# Reading a minibinder's interface with a Rokubacteria protein

The starting design is a 68-residue minibinder that lays its fourth strand alongside a strand of its target, a mandelate racemase/muconate lactonizing enzyme C-terminal domain-containing protein from unclassified Candidatus Rokubacteria. Every structure and binding outcome here is computed rather than measured.

Target sequence: MTMKIERVEAIPVSLPLAKPIRMAGAEVRTAHNVLVRIRTDAGLLGWGECASAPTFSGETQASIAAAVAGVLAPALLGEDPLRREALRAAMDRRLLGNNGAKSAVEIALFDLAGKALGAPVYELLGGRTREAARLFWHLGNADPAADAREAAARLREGFTFFKLKVGTTTVERDIAAALQVREAVGPECDLGADANQAWDVARAIRFARGAEPARLTFLEQPVPMGDLAGMAAVARASSVPILADEGIFTAQDVLAHAREGAARIVSVKLLKAGGFTGALRAVHAAESVHLPLHLTGKVAESSIATAALVHLAVAVRELEYGLGVTNHYLSADVVAEPLRGVGGHVRPPEGPGLGVEVDEARVARLRTPG

Starting binder sequence: MEELAEFKHEGMDYKLAIKDGTYYLMNQYVVSGVSDIEDPEVREAFIEFLEENKDQIENYEYIMSKVR

Co-folded model of the target and the binder:
């Protein structure tokens, strides 16, 4: 075991989307992400990735690259990449927050560890508990008929779990979308709704009550993340389980939501948690307080971050509320064979580490200009 | 990590640094052992910098042996 990190590179990439997506009141046409490439003296390469999400995580493409190369890399160079907990502690001592940058580094460290040990990453997370993770499909057309048509099409492809974007139109139109999607997919599918912090408590309750015939599986983040009392008020007044996303970065956030009765389901994202070690802490906290899991990526991630998320999804003890991946939004990916869901499920790639083969020529073509 | 020297190449700032007896070359995107510089143009620019500043670079011969 003489392997040491000899090179750390932050690679800004601009990944085109196949269709524009409306996010946080803006139209997104390109995902501006940072790849992390770590090389060891044994000739092994590890790959990681984080999407920029200034309105969600507070991190930009530039800030992630600067954090990785300027602050985090000095703590990594010359160190054994197998020592993932020690390296995470070193990164935390050098930089507060910046969990996206830390996530990109940690994903690369786990890819390296898997390759060095001859094991897929999920073996480093406790071993798989399922062969495939159940996917939800995201519906965000802001039009009830269009959402219903898309849901019906994906039902024919084997999806049985849908998540409807709400909070971008009137409450009445959002209720209509929930009812029409339920009608289109039938009673056996799971159907969640995600408001992305759009409402006050009164509006959230009005939606939840008006949409009762849709039998929603959950209502995600109906009010702003900082308003735990508001989350709790909606949860107490609503017949649908409330799911927290934006408010859950750490294990401590999970515990706070449980204490306040602010959610019945928690969403974990690798970029919120700072990578696998932080995500597992949040997952274990949720398990300890009996809050079921929902796992999602950030729009939009290449197959690198997507593979990392799928490894986590097959390793967690229970995944009652499914998995959302985002690489299918991209018209260009950085791996030879992009991950694809089949029949509403997705499997981790085969092979050690993440199991993806990064195409460095594609990375070079997609690198953000200078 | 202790910064020892710096130079410019094609608009990019590079710094020579040391950590635990190992020398690294770094810019805003990459930190690499001096023996592990992937870009040949950067490696040549670094060699030229080392040669031009030979009298100011502690352990010049050692560093040069690692770059080449």
């Amino acid at each position: 075991m003489t392997m040491k990190i000899e090179r750390v590179e932050a690679i800004p990439v601009s990944l085109p989307l196949a269709k524009p997506i409306r996010m946080a009141g803006a139209e997104v046409r390109t995902a501006h992400n940072v790849l992390v490439r770590i090389r060891t003296d044994a000739g092994l390469l590890g790959w990681g990735e984080c999407a920029s999400a200034p309105t969600f995580s507070g991190e930009t493409q530039a800030s992630i690259a600067a954090a990785v190369a300027g602050v985090l890399a000095p703590a990594l160079l010359g160190e054994d990449p197998l020592r993932r907990e020690a390296l995470r502690a070193a990164m935390d001592r050098r930089l507060l927050g910046n969990n996206g940058a830390k996530s990109a580094v940690e994903i690369a460290l786990f890819d390296l560890a898997g390759k060095a040990l001859g094991a897929p990453v999920y073996e480093l997370l406790g071993g798989r508990t399922r062969e495939a993770a159940r996917l939800f499909w995201h519906l965000g057309n802001a039009d009830p008929a269009a959402d219903a048509r898309e849901a019906a099409a994906r039902l024919r492809e084997g999806f049985t779990f849908f998540k409807l974007k709400v909070g971008t139109t009137t409450v009445e139109r959002d209720i209509a979308a929930a009812l029409q999607v339920r009608e289109a997919v039938g009673p056996e599918c799971d159907l969640g709704a995600d408001a992305n912090q759009a409402w006050d408590v009164a509006r959230a309750i009005r939606f939840a009550r008006g949409a009762e015939p849709a039998r929603l599986t959950f209502l995600e983040q109906p009010v702003p993340m900082g308003d735990l009392a508001g989350m709790a008020a909606v949860a107490r007044a609503s017949s649908v389980p409330i799911l927290a996303d934006e408010g859950i970065f750490t294990a401590q956030d999970v515990l706070a939501h449980a204490r306040e009765g602010a959610a019945r389901i928690v969403s974990v994202k690798l970029l919120k948690a700072g990578g696998f070690t932080g995500a597992l802490r949040a997952v274990h906290a949720a398990e300890s307080v009996h809050l079921p899991l929902h796992l999602t990526g950030k729009v939009a991630e290449s197959s690198i971050a997507t593979a990392a998320l799928v490894h986590l999804a097959v390793a967690v003890r229970e995944l009652e509320y499914g998995l959302g991946v985002t690489n299918h939004y991209l018209s260009a990916d950085v791996v030879a064979e992009p991950l694809r869901g089949v029949g509403g499920h997705v499997r981790p790639p085969e092979g050690p580490g993440l199991g993806v083969e990064v195409d460095e020529a594609r990375v070079a073509r997609l690198r953000t200009p200078g | 990590m202790e910064e020892l020297a710096e130079f410019k190449h094609e608009g990019m700032d590079y710094k020579l640094a040391i950590k635990d007896g190992t020398y690294y070359l770094m810019n805003q995107y990459v930190v690499s052992g001096v023996s592990d510089i992937e870009d040949p143009e950067v490696r040549e620019a670094f060699i030229e910098f080392l040669e031009e500043n030979k009298d100011q670079i502690e352990n010049y011969e050692y560093i040069m042996s690692k770059v080449r």

Backbone hydrogen bonds pair binder Y29, V31 and G33 with target A10, V8 and E6, respectively. Binder M1, Y24 and V31 cover a nonpolar patch formed by target A73, P74 and L77, while binder K19 reaches target E79. The binder loop carrying D36 and E38 faces a charged surface that includes target E6, R7, R37 and R39.

Each mutant edits the binder and is compared with the reference, the best design so far, which is initially the starting design.

## 1. D36L

Binder D36 lies against target E6, bringing like charges together, and makes a backbone hydrogen bond with target R39. The complex bearing D36L is predicted to be far looser than with the reference, so the edit is dropped.

The mutant cannot be placed reliably on the target. Leucine removes the negative charge, but a purely nonpolar side chain may suit this charged surface poorly.

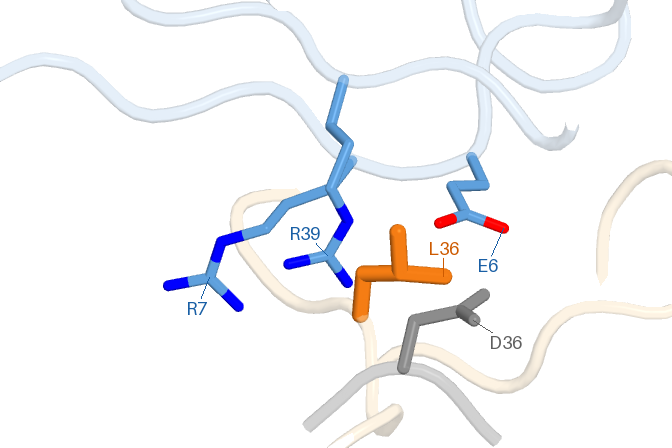
D36L is laid onto the earlier design's pose, with the old side chain gray, the new one orange, and target E6, R7 and R39 blue. In every panel, a dashed line is a polar contact in that particular model; the text goes by what most predictions agree on, which may be fewer bonds.

## 2. Y24L

Y24, on the binder's third strand, rests on target L77 and hydrogen-bonds to the backbone of target G78. Next to the reference, the Y24L mutant is predicted to bind much worse, and tyrosine stays.

Leucine still meets L77 but loses the hydrogen bond. Binder K19 gains a bond to target A75, and binder V31 reaches target A69 and P74, yet these additions apparently cannot make up for tyrosine's ring and hydroxyl.

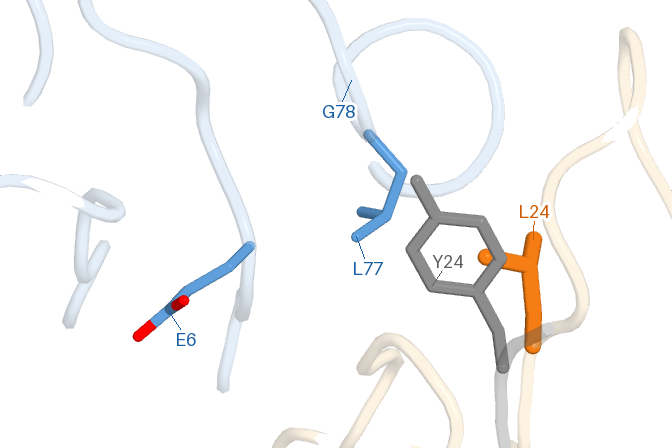
Y24L is shown with target E6, L77 and G78.

## 3. Q28N

Binder loop residue Q28 only grazes target A65 and A69. Predicted affinity after Q28N stands below that of the reference, so glutamine is retained.

Asparagine, the same amide on a shorter stalk, brushes target A65, A66 and A69. These faint contacts do not explain the loss.

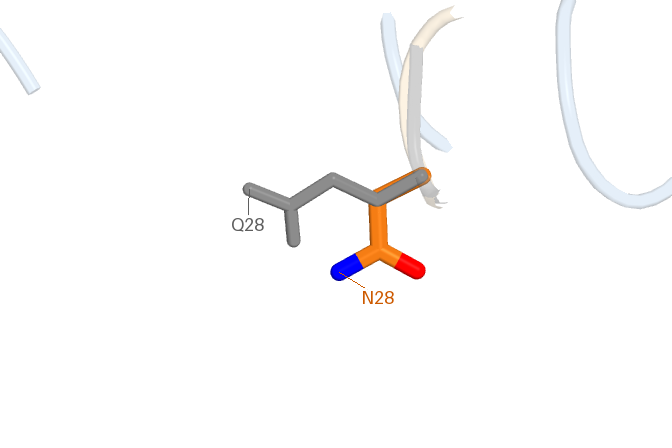
Q28N is shown with no target residue near enough to draw.

## 4. M26F

M26, on the binder's third strand, makes only glancing contact with target A69. With M26F, the modelled complex is much looser than the reference complex, and the edit is discarded.

Phenylalanine finds no consistent target contact. The interface offers little explanation, though a rigid ring may fit badly where flexible methionine can adapt.

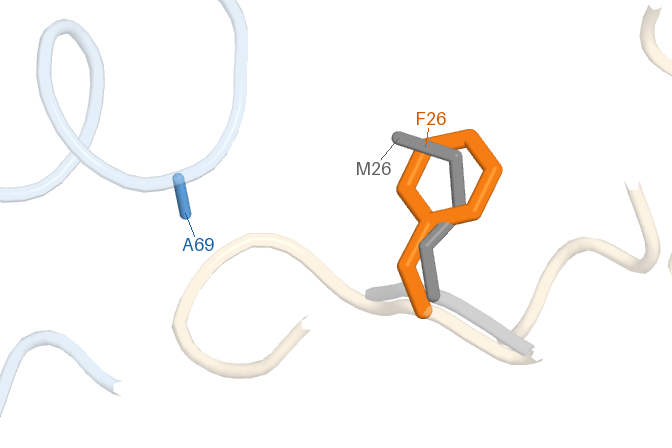
M26F appears beside target A69.

## 5. Y29K

Binder Y29, in the loop before the fourth strand, pairs its backbone with target A10 and leans on target P12 and A65. The Y29K mutant is expected to bind far worse than the reference and is set aside.

No dependable bound arrangement emerges. Proline and alanine offer a nonpolar surface, which probably suits a broad ring better than a flexible, charged lysine.

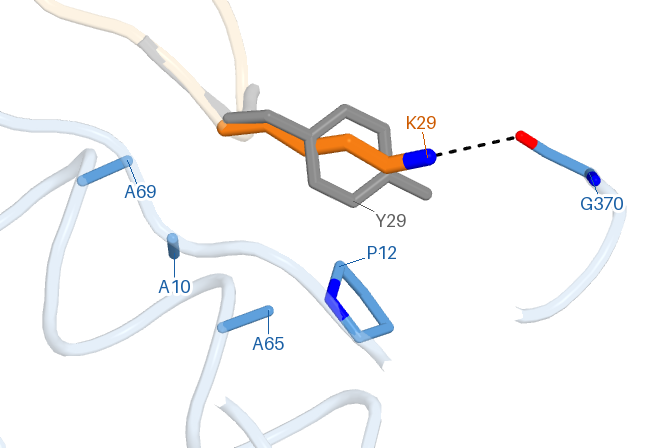
Y29K is shown with target A10, P12, A65, A69 and G370.

## 6. D36T

Binder D36 still sits against the like-charged target E6, with a backbone hydrogen bond to target R39. Computed affinity after D36T stands above that of the reference, and this mutant becomes the new reference.

Threonine keeps the E6 contact and the backbone bond, and adds a hydrogen bond to R39. Relief of repulsion probably helps, but leucine also removes the charge and fares badly. The likely advantage is being neutral while still able to hydrogen-bond.

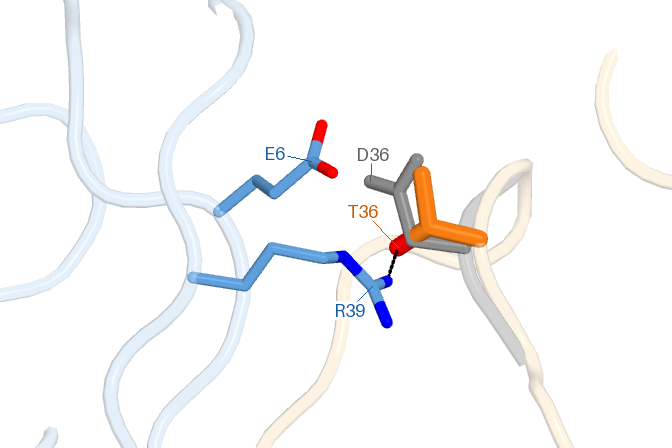
D36T appears with target E6 and R39.

## 7. S32L

In this reference, S32 on the binder's fourth strand lies against target R7. The complex bearing S32L is predicted to be far looser than with the reference, so serine remains.

The mutant's placement is too uncertain for contacts to be read. A bulky nonpolar group may crowd the arginine, and it cannot offer the hydrogen bond that serine makes in the starting design.

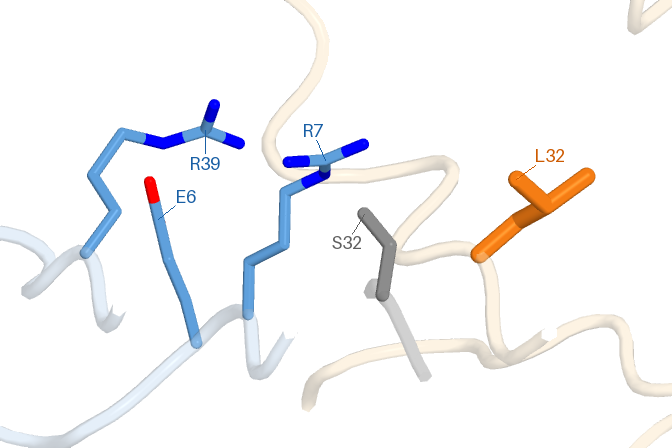
S32L is overlaid on the earlier design's pose, near target E6, R7 and R39.

## 8. K19L

K19, on the binder's second strand, hydrogen-bonds to the backbone of target P74 and L77 and forms a salt bridge with target E79. Compared with the reference, the K19L mutant is predicted to bind worse, and it is not kept.

Leucine merely skims P74 and L77. Binder S32 regains its bond to target R7, and binder D20 no longer sits near the like-charged E79, but losing lysine's polar contacts appears to outweigh both changes.

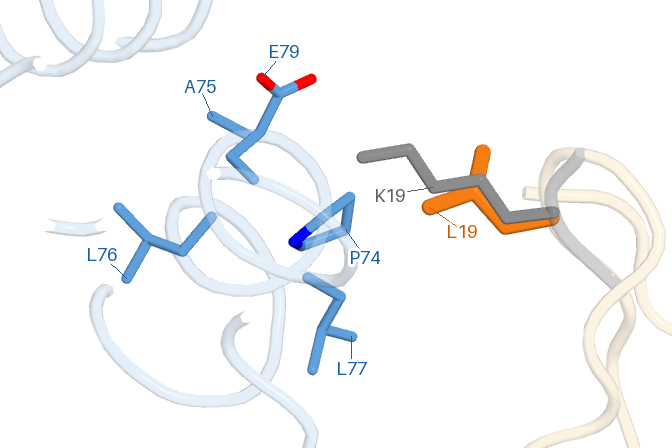
K19L is shown with target P74, A75, L76, L77 and E79.

## 9. T36Y

Binder T36 touches target E6 and hydrogen-bonds with target R39. Predicted affinity after T36Y exceeds that of the reference, so tyrosine is carried forward.

The larger side chain lies across target E6, R39 and D41, and the residue's backbone hydrogen bond now goes to target R7. Binder S32 also bonds to R7, while binder E38 loses its packing against R39 but keeps the salt bridge. Tyrosine plausibly helps by covering more surface while remaining, like threonine, uncharged and partly polar.

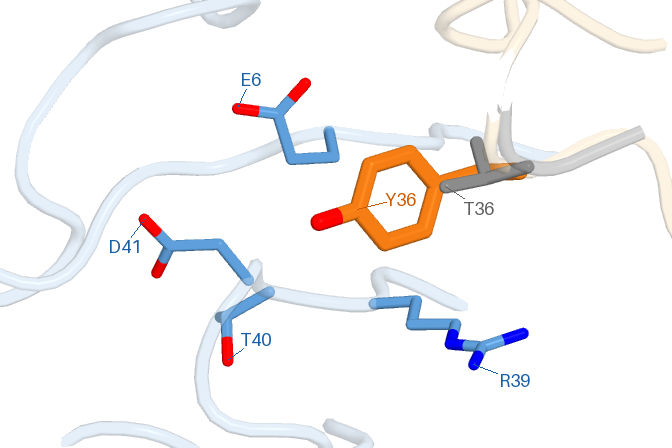
T36Y appears with target E6, R39, T40 and D41.

## 10. Y29D

Binder Y29 rests against target P12 and A65 and shares a backbone hydrogen bond with target A10. The complex carrying Y29D is expected to be looser than with the reference, which stays unchanged.

Aspartate preserves the backbone bond but loses the packing. Since either charge fares worse here, the missing ring is a likelier cause than the sign of the charge.

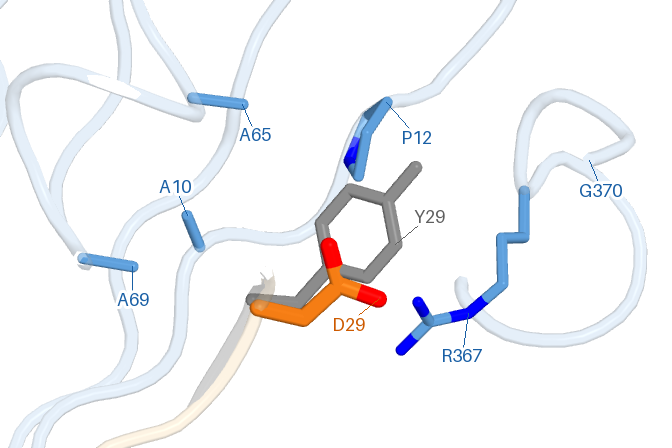
Y29D is shown with target A10, P12, A65, A69, R367 and G370.

## 11. K19Y

Binder K19 links target E79 with the backbone of target P74 and L77. Next to the reference, the K19Y mutant is predicted to bind much worse, so lysine stays.

The mutant has no trustworthy position on the target. Like leucine, tyrosine lacks the positive charge that suits E79 and the backbone oxygens near the end of a target helix, and its bulk may add a further penalty.

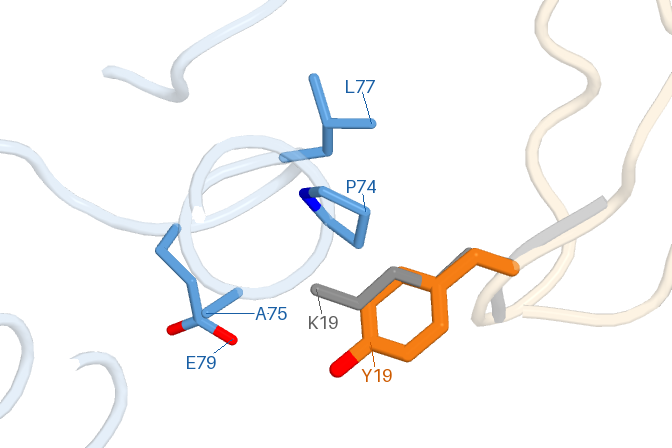
K19Y appears with target P74, A75, L77 and E79.

## 12. I37K

Binder loop residue I37 has only marginal contact with target R7. Modelled affinity after I37K falls far below that of the reference, and the edit is dropped.

No reliable complex is available to inspect. Lysine might be repelled by the nearby target arginines, or isoleucine might support the loop that presents binder Y36 and E38.

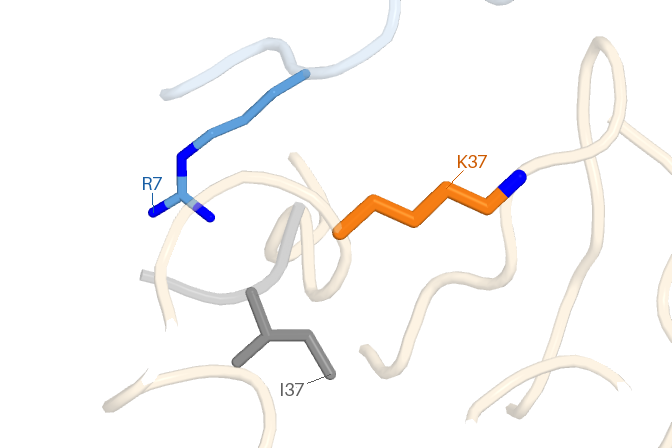
I37K is laid onto the earlier design's pose beside target R7.

## 13. V31I

V31, on the binder's fourth strand, pairs its backbone with target V8 and nestles against target A73 and L77. The complex bearing V31I is predicted to be about as tight as with the reference, so valine is retained.

Isoleucine keeps those contacts and adds target P74. Elsewhere, binder Y29 loses its packing with target A65, as does binder Y36 with target R39, while binder E38 is no longer close to the like-charged target E9. Gains and losses may roughly cancel.

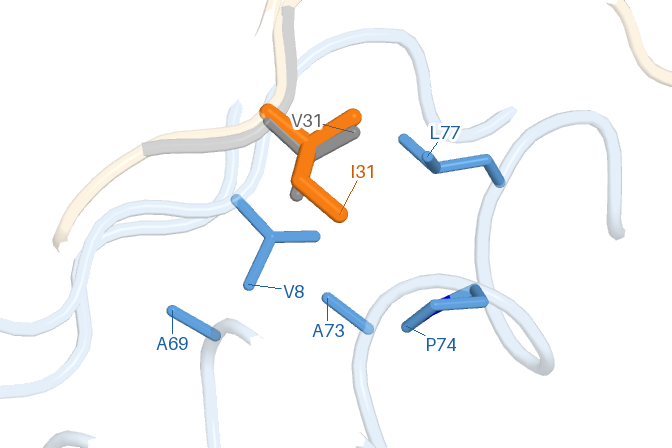
V31I is shown with target V8, A69, A73, P74 and L77.

## 14. E38I

Binder loop residue E38 forms salt bridges with target R7, R37 and R39, although it also lies near target E9. The E38I mutant is expected to bind far worse than the reference and is discarded.

Isoleucine retains only the packing against R7. Attraction to the arginine cluster seems to be worth much more than any repulsion from E9 costs.

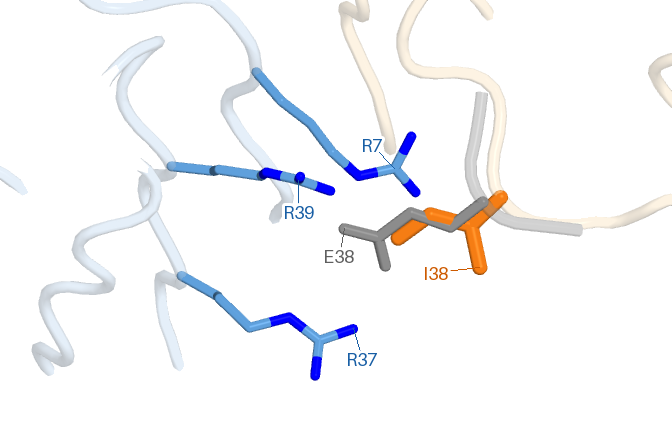
E38I appears with target R7, R37 and R39.

## 15. V31L

Binder V31 again starts from its backbone bond with target V8 and its contacts with target A73 and L77. Computed affinity after V31L stands about level with that of the reference, which is kept.

Leucine additionally reaches target A69 and P74. Binder Y29 loses target A65, and binder E38 is no longer near target E9. The patch appears to tolerate a somewhat larger aliphatic side chain without rewarding it.

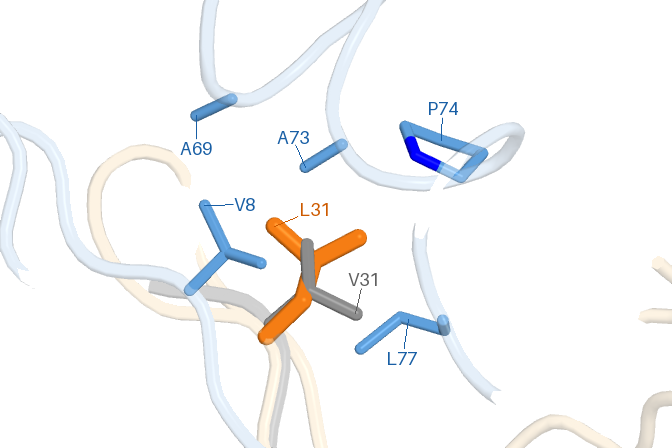
V31L is shown with target V8, A69, A73, P74 and L77.

## 16. Y24F

In the current reference, binder Y24 contacts target L77 but lacks its original hydrogen bond to target G78. With Y24F, the predicted complex is far looser than the reference complex, so tyrosine remains.

Phenylalanine keeps the L77 contact, and binder V31 gains target A69, so the contacts do not explain the drop. Both leucine and phenylalanine lack the hydroxyl, which suggests that it matters in a way this structure does not reveal.

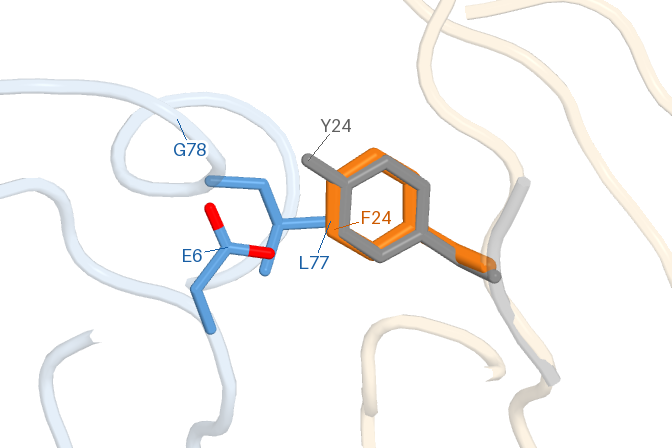
Y24F appears with target E6, L77 and G78.

## 17. Y36H

Binder Y36 spans target E6, R39 and D41, with a backbone hydrogen bond to target R7. Next to the reference, the Y36H mutant is predicted to bind worse, and it is not carried forward.

Histidine touches and hydrogen-bonds to E6 but gives up the other contacts, and binder S32 loses its bond to R7. The smaller ring probably covers too little of this surface to match tyrosine.

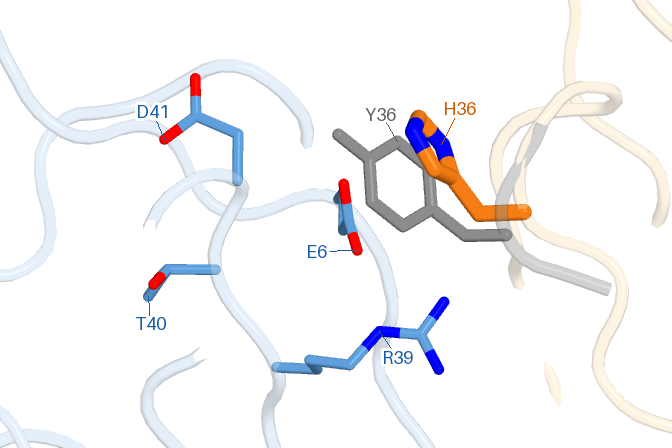
Y36H is shown with target E6, R39, T40 and D41.

## The final design and what the target wants

The best design overall is mutant 9. It differs from the start only by D36Y, reached by way of threonine, and is predicted to bind better, with a confidently modelled interface.

Final binder sequence: MEELAEFKHEGMDYKLAIKDGTYYLMNQYVVSGVSYIEDPEVREAFIEFLEENKDQIENYEYIMSKVR

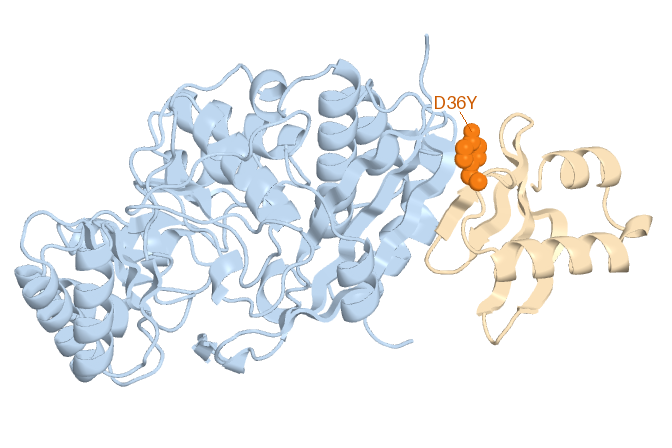
The whole final complex shows the target in pale blue, the binder in pale orange and the D36Y side chain as orange spheres.

The predictions favor a binder whose residues 29 to 33 pair with the backbone of target E6, V8 and A10. Along that stretch, they favor tyrosine over a charged residue at binder position 29, facing target P12 and A65, and small, polar serine over leucine at 32, beside target R7. Valine, isoleucine and leucine serve about equally at binder position 31.

Around the strand, they favor complementary charges, with binder K19 at target E79 and binder E38 among target R7, R37 and R39. Binder position 36 does best with an uncharged, hydroxyl-bearing side chain, especially tyrosine, and binder position 24 prefers tyrosine even to phenylalanine.

The predictions argue against removing those salt bridges or placing leucine at binder position 36. They also favor keeping binder M26, Q28 and I37, where the edits tried lower predicted affinity even though the original residues hardly meet the target.